The target is a sensory rhodopsin transducer from Chloroflexota, or possibly one domain of it. The site consists of beta strands and neighbouring loops, and the binder is a 67-residue miniprotein. Nothing here is measured: every structure and outcome is a prediction.

Target sequence: MSPDGAAVWFIPDAYLARPAGDDPVYKNHEAICILNTTDADADIRLDLYFADREPVEDVRITVSAKRCVHVRMDDPAQIGGCVIPFDTPYGVRVRSSVPIIVQYSRMYATTHNISLMTTMAHAVD

Starting binder: GEAEYARRGREIARERLREFGANPDTIVIVGFPEPDPEYGILVYEFVFDADARLLSARRFPLSERPR

A model of the two together, with the target as the first chain:
């Protein structure tokens, strides 16, 4: 039987735009949505890759068994204290101890409109 | 109005799709908040696919954000 999801996922085009203004809800941000349908906690390692600097590897988070979480990349507390530089293109490798399903989202907020882009991460079996 | 927001929403979606690497399952959602005497803030929401084709359009008060 095939597992639900995969153990390794890639997001090659991530970008955290610097927020404009101080609106706590409608501000530029990114999220990695992780679905763990298994009976075991998912031990996640995030590896961040940049065009012009060394990668930041082994950023650790946990997604409990049978849970779906939205991991905010703009909140260091949710990503092990890691601070994502604003306005800097980067890629993400997501490694998991159990099969998971990963979606990526990016929000742009202006004074006149909000736009949210979502896509599935690329899974490697 | 709704028609103008739909046109502007598609232009925004096309811009976002140009900025993001092509992935055929990409979804772009564009929202236009607008003051409303009855609801405070009314949101016009438009959902586009990776070809900037409109998948859905809806309107809701910000306080009653749909699921």
């Amino acid at each position: 039987m095939s597992p639900d999801g995969a153990a390794v996922w890639f997001i090659p085009d991530a970008y955290l735009a610097r927020p404009a203004g101080d609106d706590p809800v409608y501000k530029n941000h990114e999220a990695i949505c992780i679905l763990n349908t298994t009976d075991a906690d998912a031990d996640i390692r995030l590896d961040l890759y940049f065009a012009d600097r060394e990668p930041v590897e082994d950023v650790r988070i946990t997604v409990s068994a049978k849970r779906c979480v939205h991991v905010r990349m703009d909140d260091p507390a949710q990503i092990g204290g890691c601070v994502i530089p604003f306005d800097t293109p980067y890629g993400v490798r997501v490694r998991s101890s159990v099969p998971i399903i990963v979606q990526y989202s990016r929000m742009y907020a202006t004074t006149h409109n909000i736009s949210l882009m979502t896509t599935m991460a690329h899974a490697v079996d | 109005g709704e028609a103008e927001y739909a046109r502007r929403g598609r232009e925004i979606a096309r811009e976002r799709l140009r900025e993001f690497g092509a992935n055929p399952d990409t979804i772009v959602i564009v929202g236009f908040p607008e003051p409303d005497p009855e609801y405070g803030i009314l949101v016009y929401e438009f959902v586009f696919d990776a070809d900037a084709r409109l998948l859905s359009a809806r309107r809701f008060p910000l306080s009653e954000r749909p699921r």

Each candidate makes replacements in the parent, meaning the best binder so far.

## Leucine at 31

The binder's Gly31 forms a backbone hydrogen bond with target Ile114, pairing two strands. What does Gly31 to Leu do to binding?

Predicted binding is about unchanged, so the parent stays. Leucine keeps the bond and packs on Ile114, but binder Leu62 leaves target Tyr26, perhaps cancelling the gain.

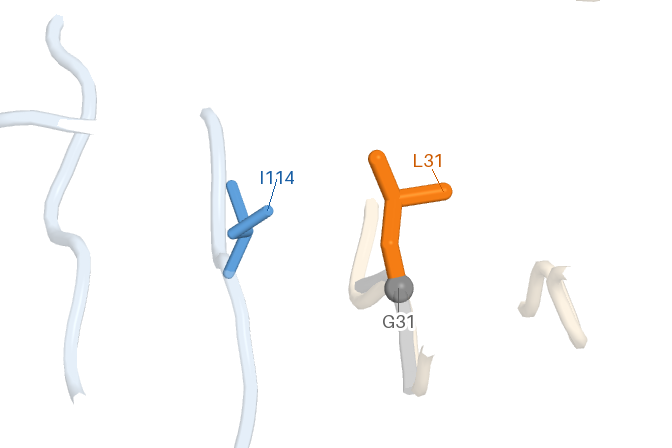
Gly31 to Leu beside target Ile114, with the old side chain gray, the new one orange and target residues blue. Dashes in these pictures mark polar contacts in a single prediction; some don't hold up in repeat predictions, and the text doesn't count them.

## Asparagine at 16

Arg16, on the binder's first helix, lies against target Tyr108 and hydrogen-bonds to Ser115. Where does Arg16 to Asn rank against the parent?

Below it in predicted binding, with no reliable placement on the target. Asparagine may be too short to serve both partners.

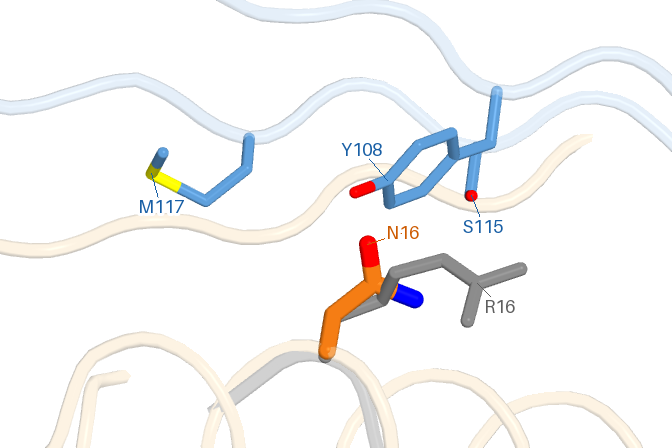
Arg16 to Asn with target Tyr108, Ser115 and Met117.

## Histidine at 16

Does Arg16 to His, at the same contact with target Tyr108 and Ser115, compromise binding?

No, predicted binding is intact, though the parent keeps its arginine. Histidine makes both contacts, probably because its ring, like arginine's tip, is flat and can hydrogen-bond.

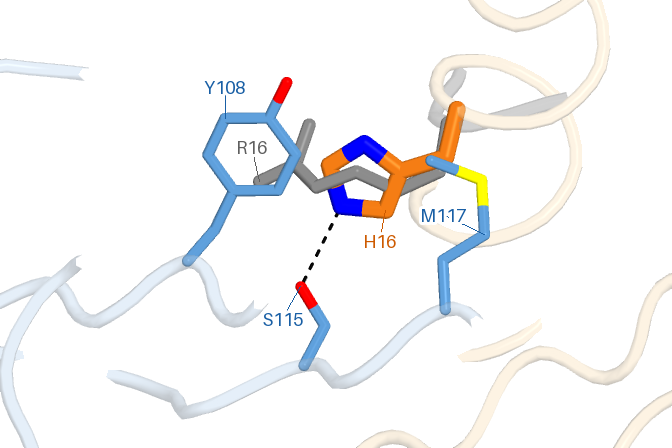
Arg16 to His with target Tyr108, Ser115 and Met117.

## Lysine at 16

Would Arg16 to Lys, again facing target Tyr108 and Ser115, hurt the binder's grip?

Yes, it is expected to weaken it, and the bound arrangement becomes uncertain. Lysine keeps the positive charge but lacks a flat end, suggesting that charge alone is insufficient.

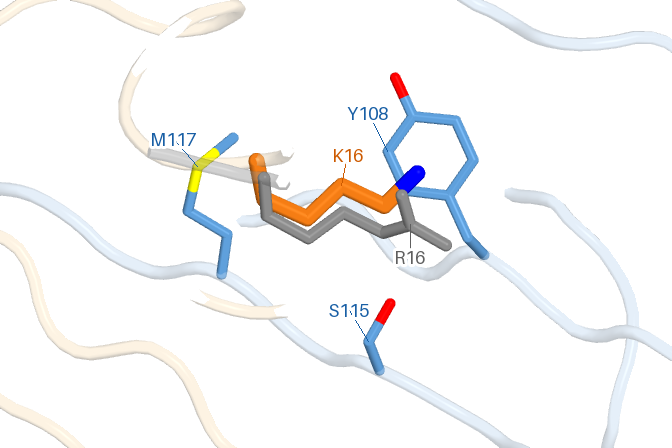
Arg16 to Lys with target Tyr108, Ser115 and Met117.

## Proline at 12

Ile12, in the same binder helix, rests on target Asn113. How does Ile12 to Pro bind compared with the parent?

Far more weakly, by prediction, with no dependable docking. Proline lacks the backbone NH that a helix needs and probably distorts it.

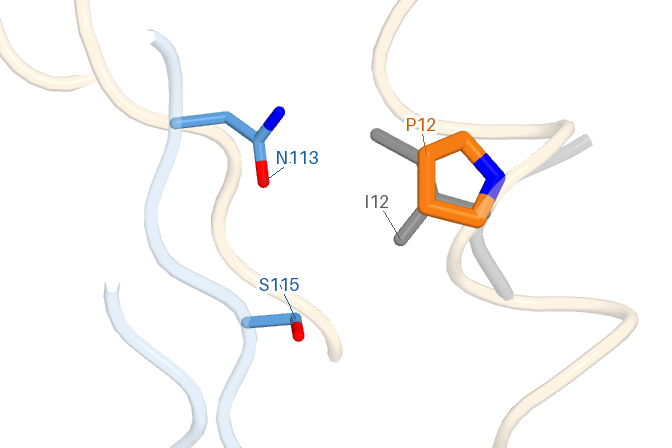
Ile12 to Pro near target Asn113 and Ser115.

## Positions 16, 27 and 31

Binder Arg16 meets target Tyr108 and Ser115, while Ile27 and Gly31 pair through their backbones with target Thr118 and Ile114. What follows from combining Arg16 to Met, Ile27 to Glu and Gly31 to Asn?

Predicted binding is greatly impaired, and no convincing complex emerges. Methionine cannot match arginine's hydrogen bonding, and the other replacements may unsettle the strand, but their effects cannot be separated.

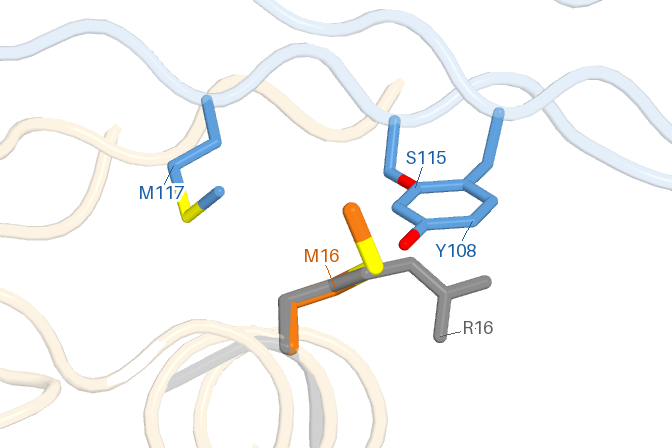
Arg16 to Met with target Tyr108, Ser115 and Met117.

## Positions 25, 26 and 30

In a binder loop, Asp25 hydrogen-bonds to target Thr119 and the backbone of Met120, and Thr26 grazes Thr118 and Thr119. The binder strand's Val30 brushes target Ile114 and Ser115. Where does a candidate with Asp25 to Lys, Thr26 to Ser and Val30 to Ala rank?

Far below the parent in predicted binding, with its position unresolved. Lysine may not fit the short-range bonds, and alanine favors strands less than valine, but no single cause is isolated.

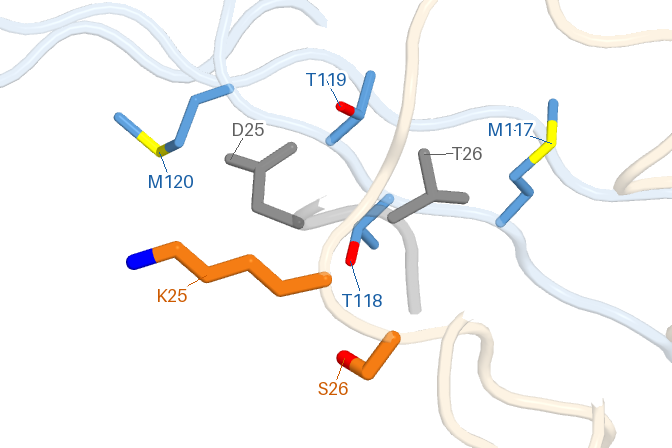
Asp25 to Lys and Thr26 to Ser beside target Met117, Thr118, Thr119 and Met120.

## Serine at 16

Does Arg16 to Ser, opposite target Tyr108 and Ser115, compromise binding?

Yes, severely in the prediction, which finds no trustworthy fit. Serine can hydrogen-bond but presumably has too little reach and surface to cover the tyrosine.

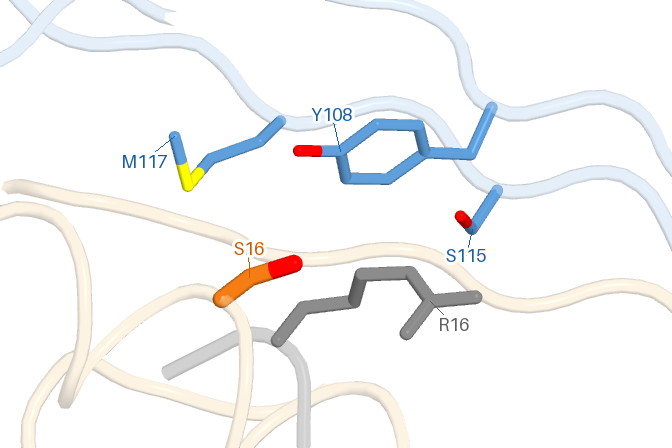
Arg16 to Ser with target Tyr108, Ser115 and Met117.

## Positions 20, 30 and 32

The binder helix's Phe20 nestles among target Asp13, Tyr104, Arg106, Met117 and Thr119. On the binder strand, Val30 skims target Ile114 and Ser115, and Phe32 touches Asn113. Would Phe20 to Trp, Val30 to Tyr and Phe32 to Tyr together hurt the grip?

Yes, the expected loss is large, and the complex is poorly defined. All three side chains grow, so crowding is plausible, though which matters is unknown.

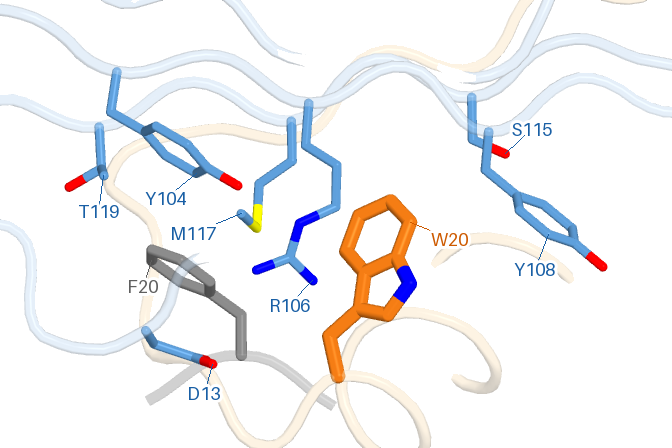
Phe20 to Trp among target Asp13, Tyr104, Arg106, Met117 and Thr119.

## Aspartate at 12

How does binding compare with the parent's when the helix residue touching target Asn113 changes, Ile12 to Asp?

It is predicted to be much weaker, with no credible bound position. Aspartate, like proline, is a poor helix former and may disrupt the packing that isoleucine supports.

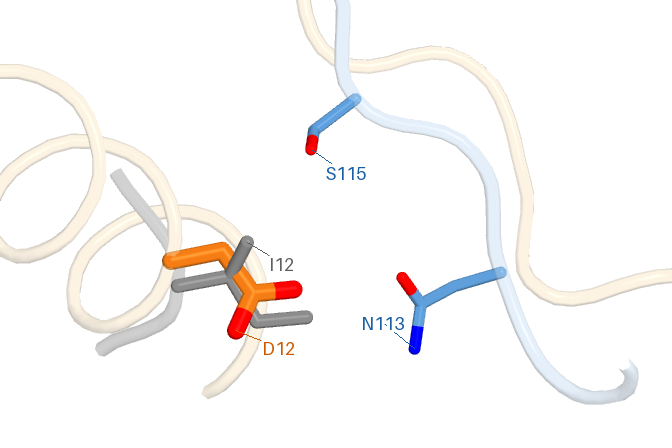
Ile12 to Asp near target Asn113 and Ser115.

## Serine at 62

Leu62, in a late binder loop, leans on target Tyr26. What is the effect of Leu62 to Ser?

Computed binding hardly changes, and the parent stays. Serine makes no lasting target contact, so this peripheral packing seems dispensable.

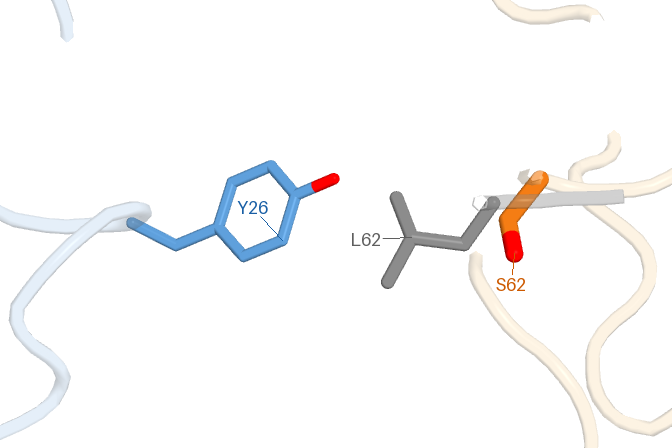
Leu62 to Ser near target Tyr26.

## Positions 25, 27 and 33

Binder Asp25 bonds to target Thr119 and Met120, Ile27 pairs with Thr118, and Pro33, further along the strand, only grazes His112 and Asn113. How does a candidate with Asp25 to Ser, Ile27 to Tyr and Pro33 to Tyr rank?

Above the parent in predicted binding, and it becomes the new parent. Ser25 preserves the loop's bonds, and Tyr27 adds packing on target Thr118. Tyr33 lies against target Tyr26, Thr111, His112 and Asn113, and makes a backbone hydrogen bond with His112. Binder Thr26 now bonds to target Thr119, while Ile12 leaves Asn113. Longer strand pairing and wider packing probably help, but the credit belongs to the trio.

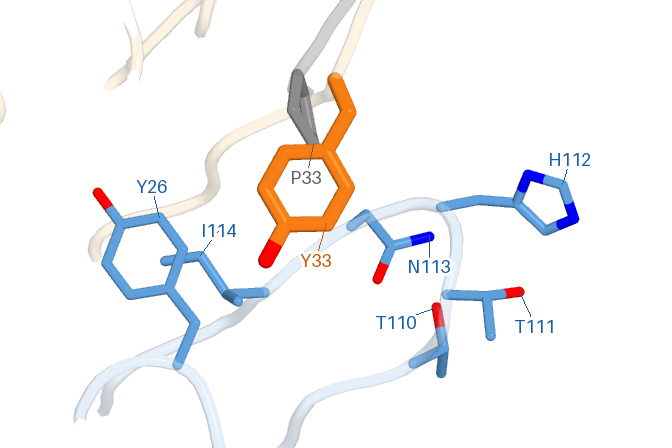
Pro33 to Tyr among target Tyr26, Thr111, His112 and Asn113.

## Threonine at 29

The binder strand's Ile29 pairs with the backbone of target Leu116 and packs against that residue. Does Ile29 to Thr compromise binding?

No, it is predicted to strengthen it, and Thr29 is carried forward. The backbone bond survives while the packing disappears. Threonine suits strands, but the contacts do not explain the gain.

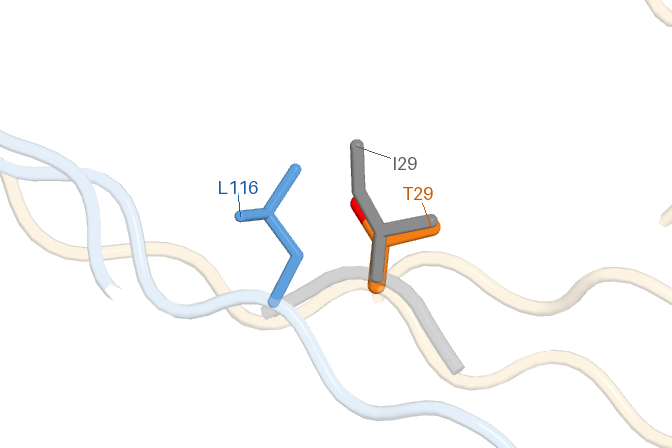
Ile29 to Thr beside target Leu116.

## Leucine at 31 in the current parent

Binder Gly31 still pairs with target Ile114. Would Gly31 to Leu hurt the grip now?

Yes, modelled binding weakens, so glycine stays. Leucine again packs on Ile114, but binder Tyr33 shifts toward that residue, losing its packing on target His112 and Asn113, and Leu62 leaves target Tyr26. A previously neutral replacement apparently now competes with Tyr33 for room.

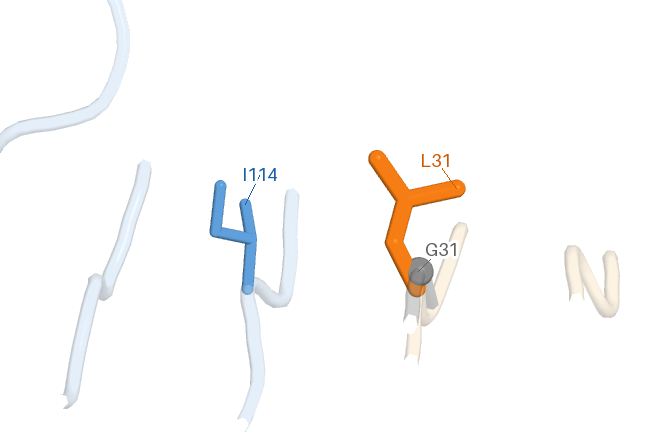
Gly31 to Leu beside target Ile114.

## Asparagine at 67

Arg67, the binder's last residue, makes only glancing contact with target His70. How does Arg67 to Asn bind compared with the parent?

About equally in the prediction, so it is not adopted. Asparagine finds no persistent partner, and this tail probably contributes little.

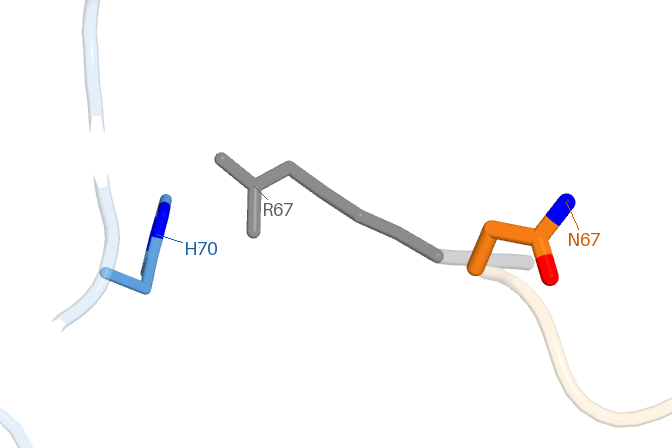
Arg67 to Asn near target His70.

## Glutamate at 33

Binder Tyr33 covers target Tyr26, Thr111, His112 and Asn113. What does Tyr33 to Glu do to binding?

Predicted binding falls sharply. Glutamate merely brushes target Tyr26 and Ile114, and binder Leu62 loses its contact with that tyrosine. The broad ring appears important to this end of the interface.

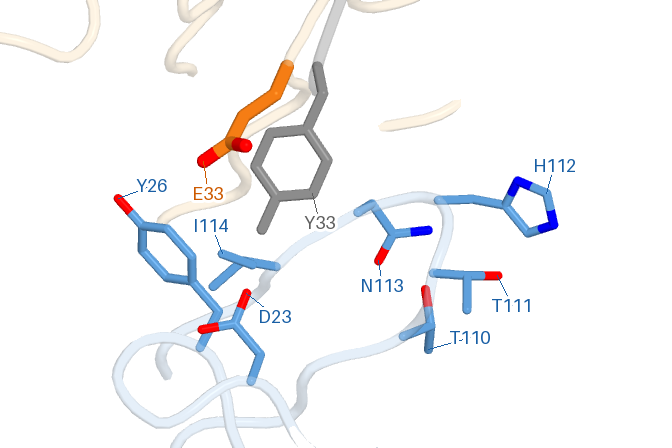
Tyr33 to Glu near target Tyr26, Thr111, His112, Asn113 and Ile114.

## Tryptophan at 16

Binder Arg16 now packs on target Tyr108, Ser115 and Met117, still bonding to Ser115. Where does Arg16 to Trp rank?

Above the parent in predicted binding, and it is kept. Tryptophan retains these contacts and reaches target Arg106. That probably outweighs the costs: binder Phe20 and Ser25 lose contacts with target Thr119, and binder Glu19 approaches the similarly charged target Asp13. Like arginine and histidine, tryptophan offers a flat, hydrogen-bonding group with more reach than asparagine or serine.

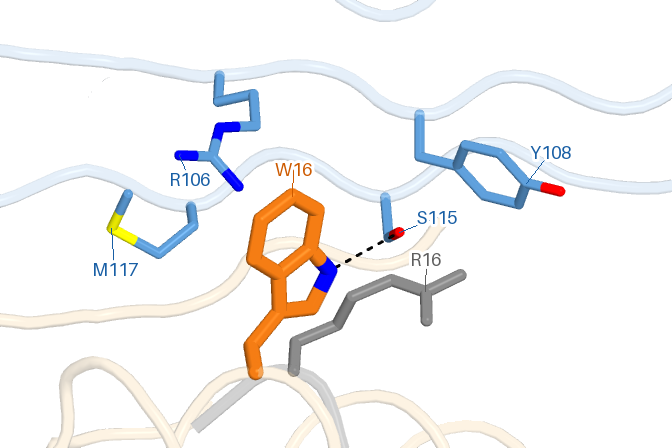
Arg16 to Trp with target Arg106, Tyr108, Ser115 and Met117.

## What the target wants

The best design carries Arg16 to Trp, Asp25 to Ser, Ile27 to Tyr, Ile29 to Thr and Pro33 to Tyr. It is predicted to bind far better than the start, with a confidently modelled interface.

Final binder: GEAEYARRGREIAREWLREFGANPSTYVTVGFYEPDPEYGILVYEFVFDADARLLSARRFPLSERPR

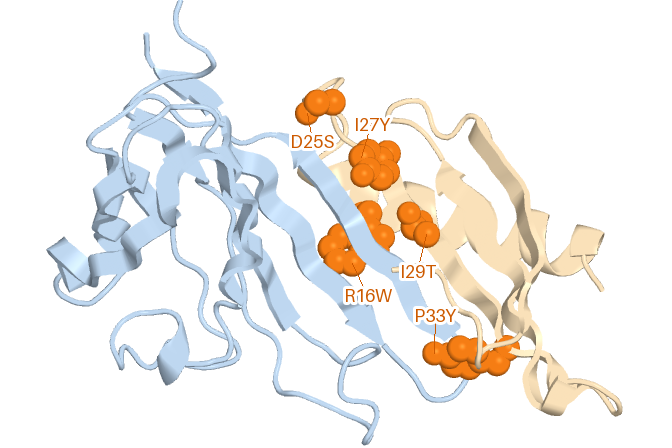
The final complex, with the target pale blue, the binder pale orange and side chains that differ from the start as orange spheres.

The predictions favor a binder strand whose positions 27, 29, 31 and 33 pair with the backbones of target Thr118, Leu116, Ile114 and His112. Tyrosine fits at 27, threonine is preferred to isoleucine at 29, and glycine at 31 appears to leave room for an aromatic ring at 33.

On the binder helix, they favor a large, flat hydrogen-bond donor at 16, over target Tyr108 and Ser115, with Phe20 filling the neighbouring patch. The loop's small polar Asn23, Ser25 and Thr26 bond to target Thr119 or Met120, while binder positions 62 and 67 seem tolerant.

They argue against proline or aspartate at 12, against serine, asparagine or lysine at 16, against glutamate at 33, and against leucine at 31 once Tyr33 is present.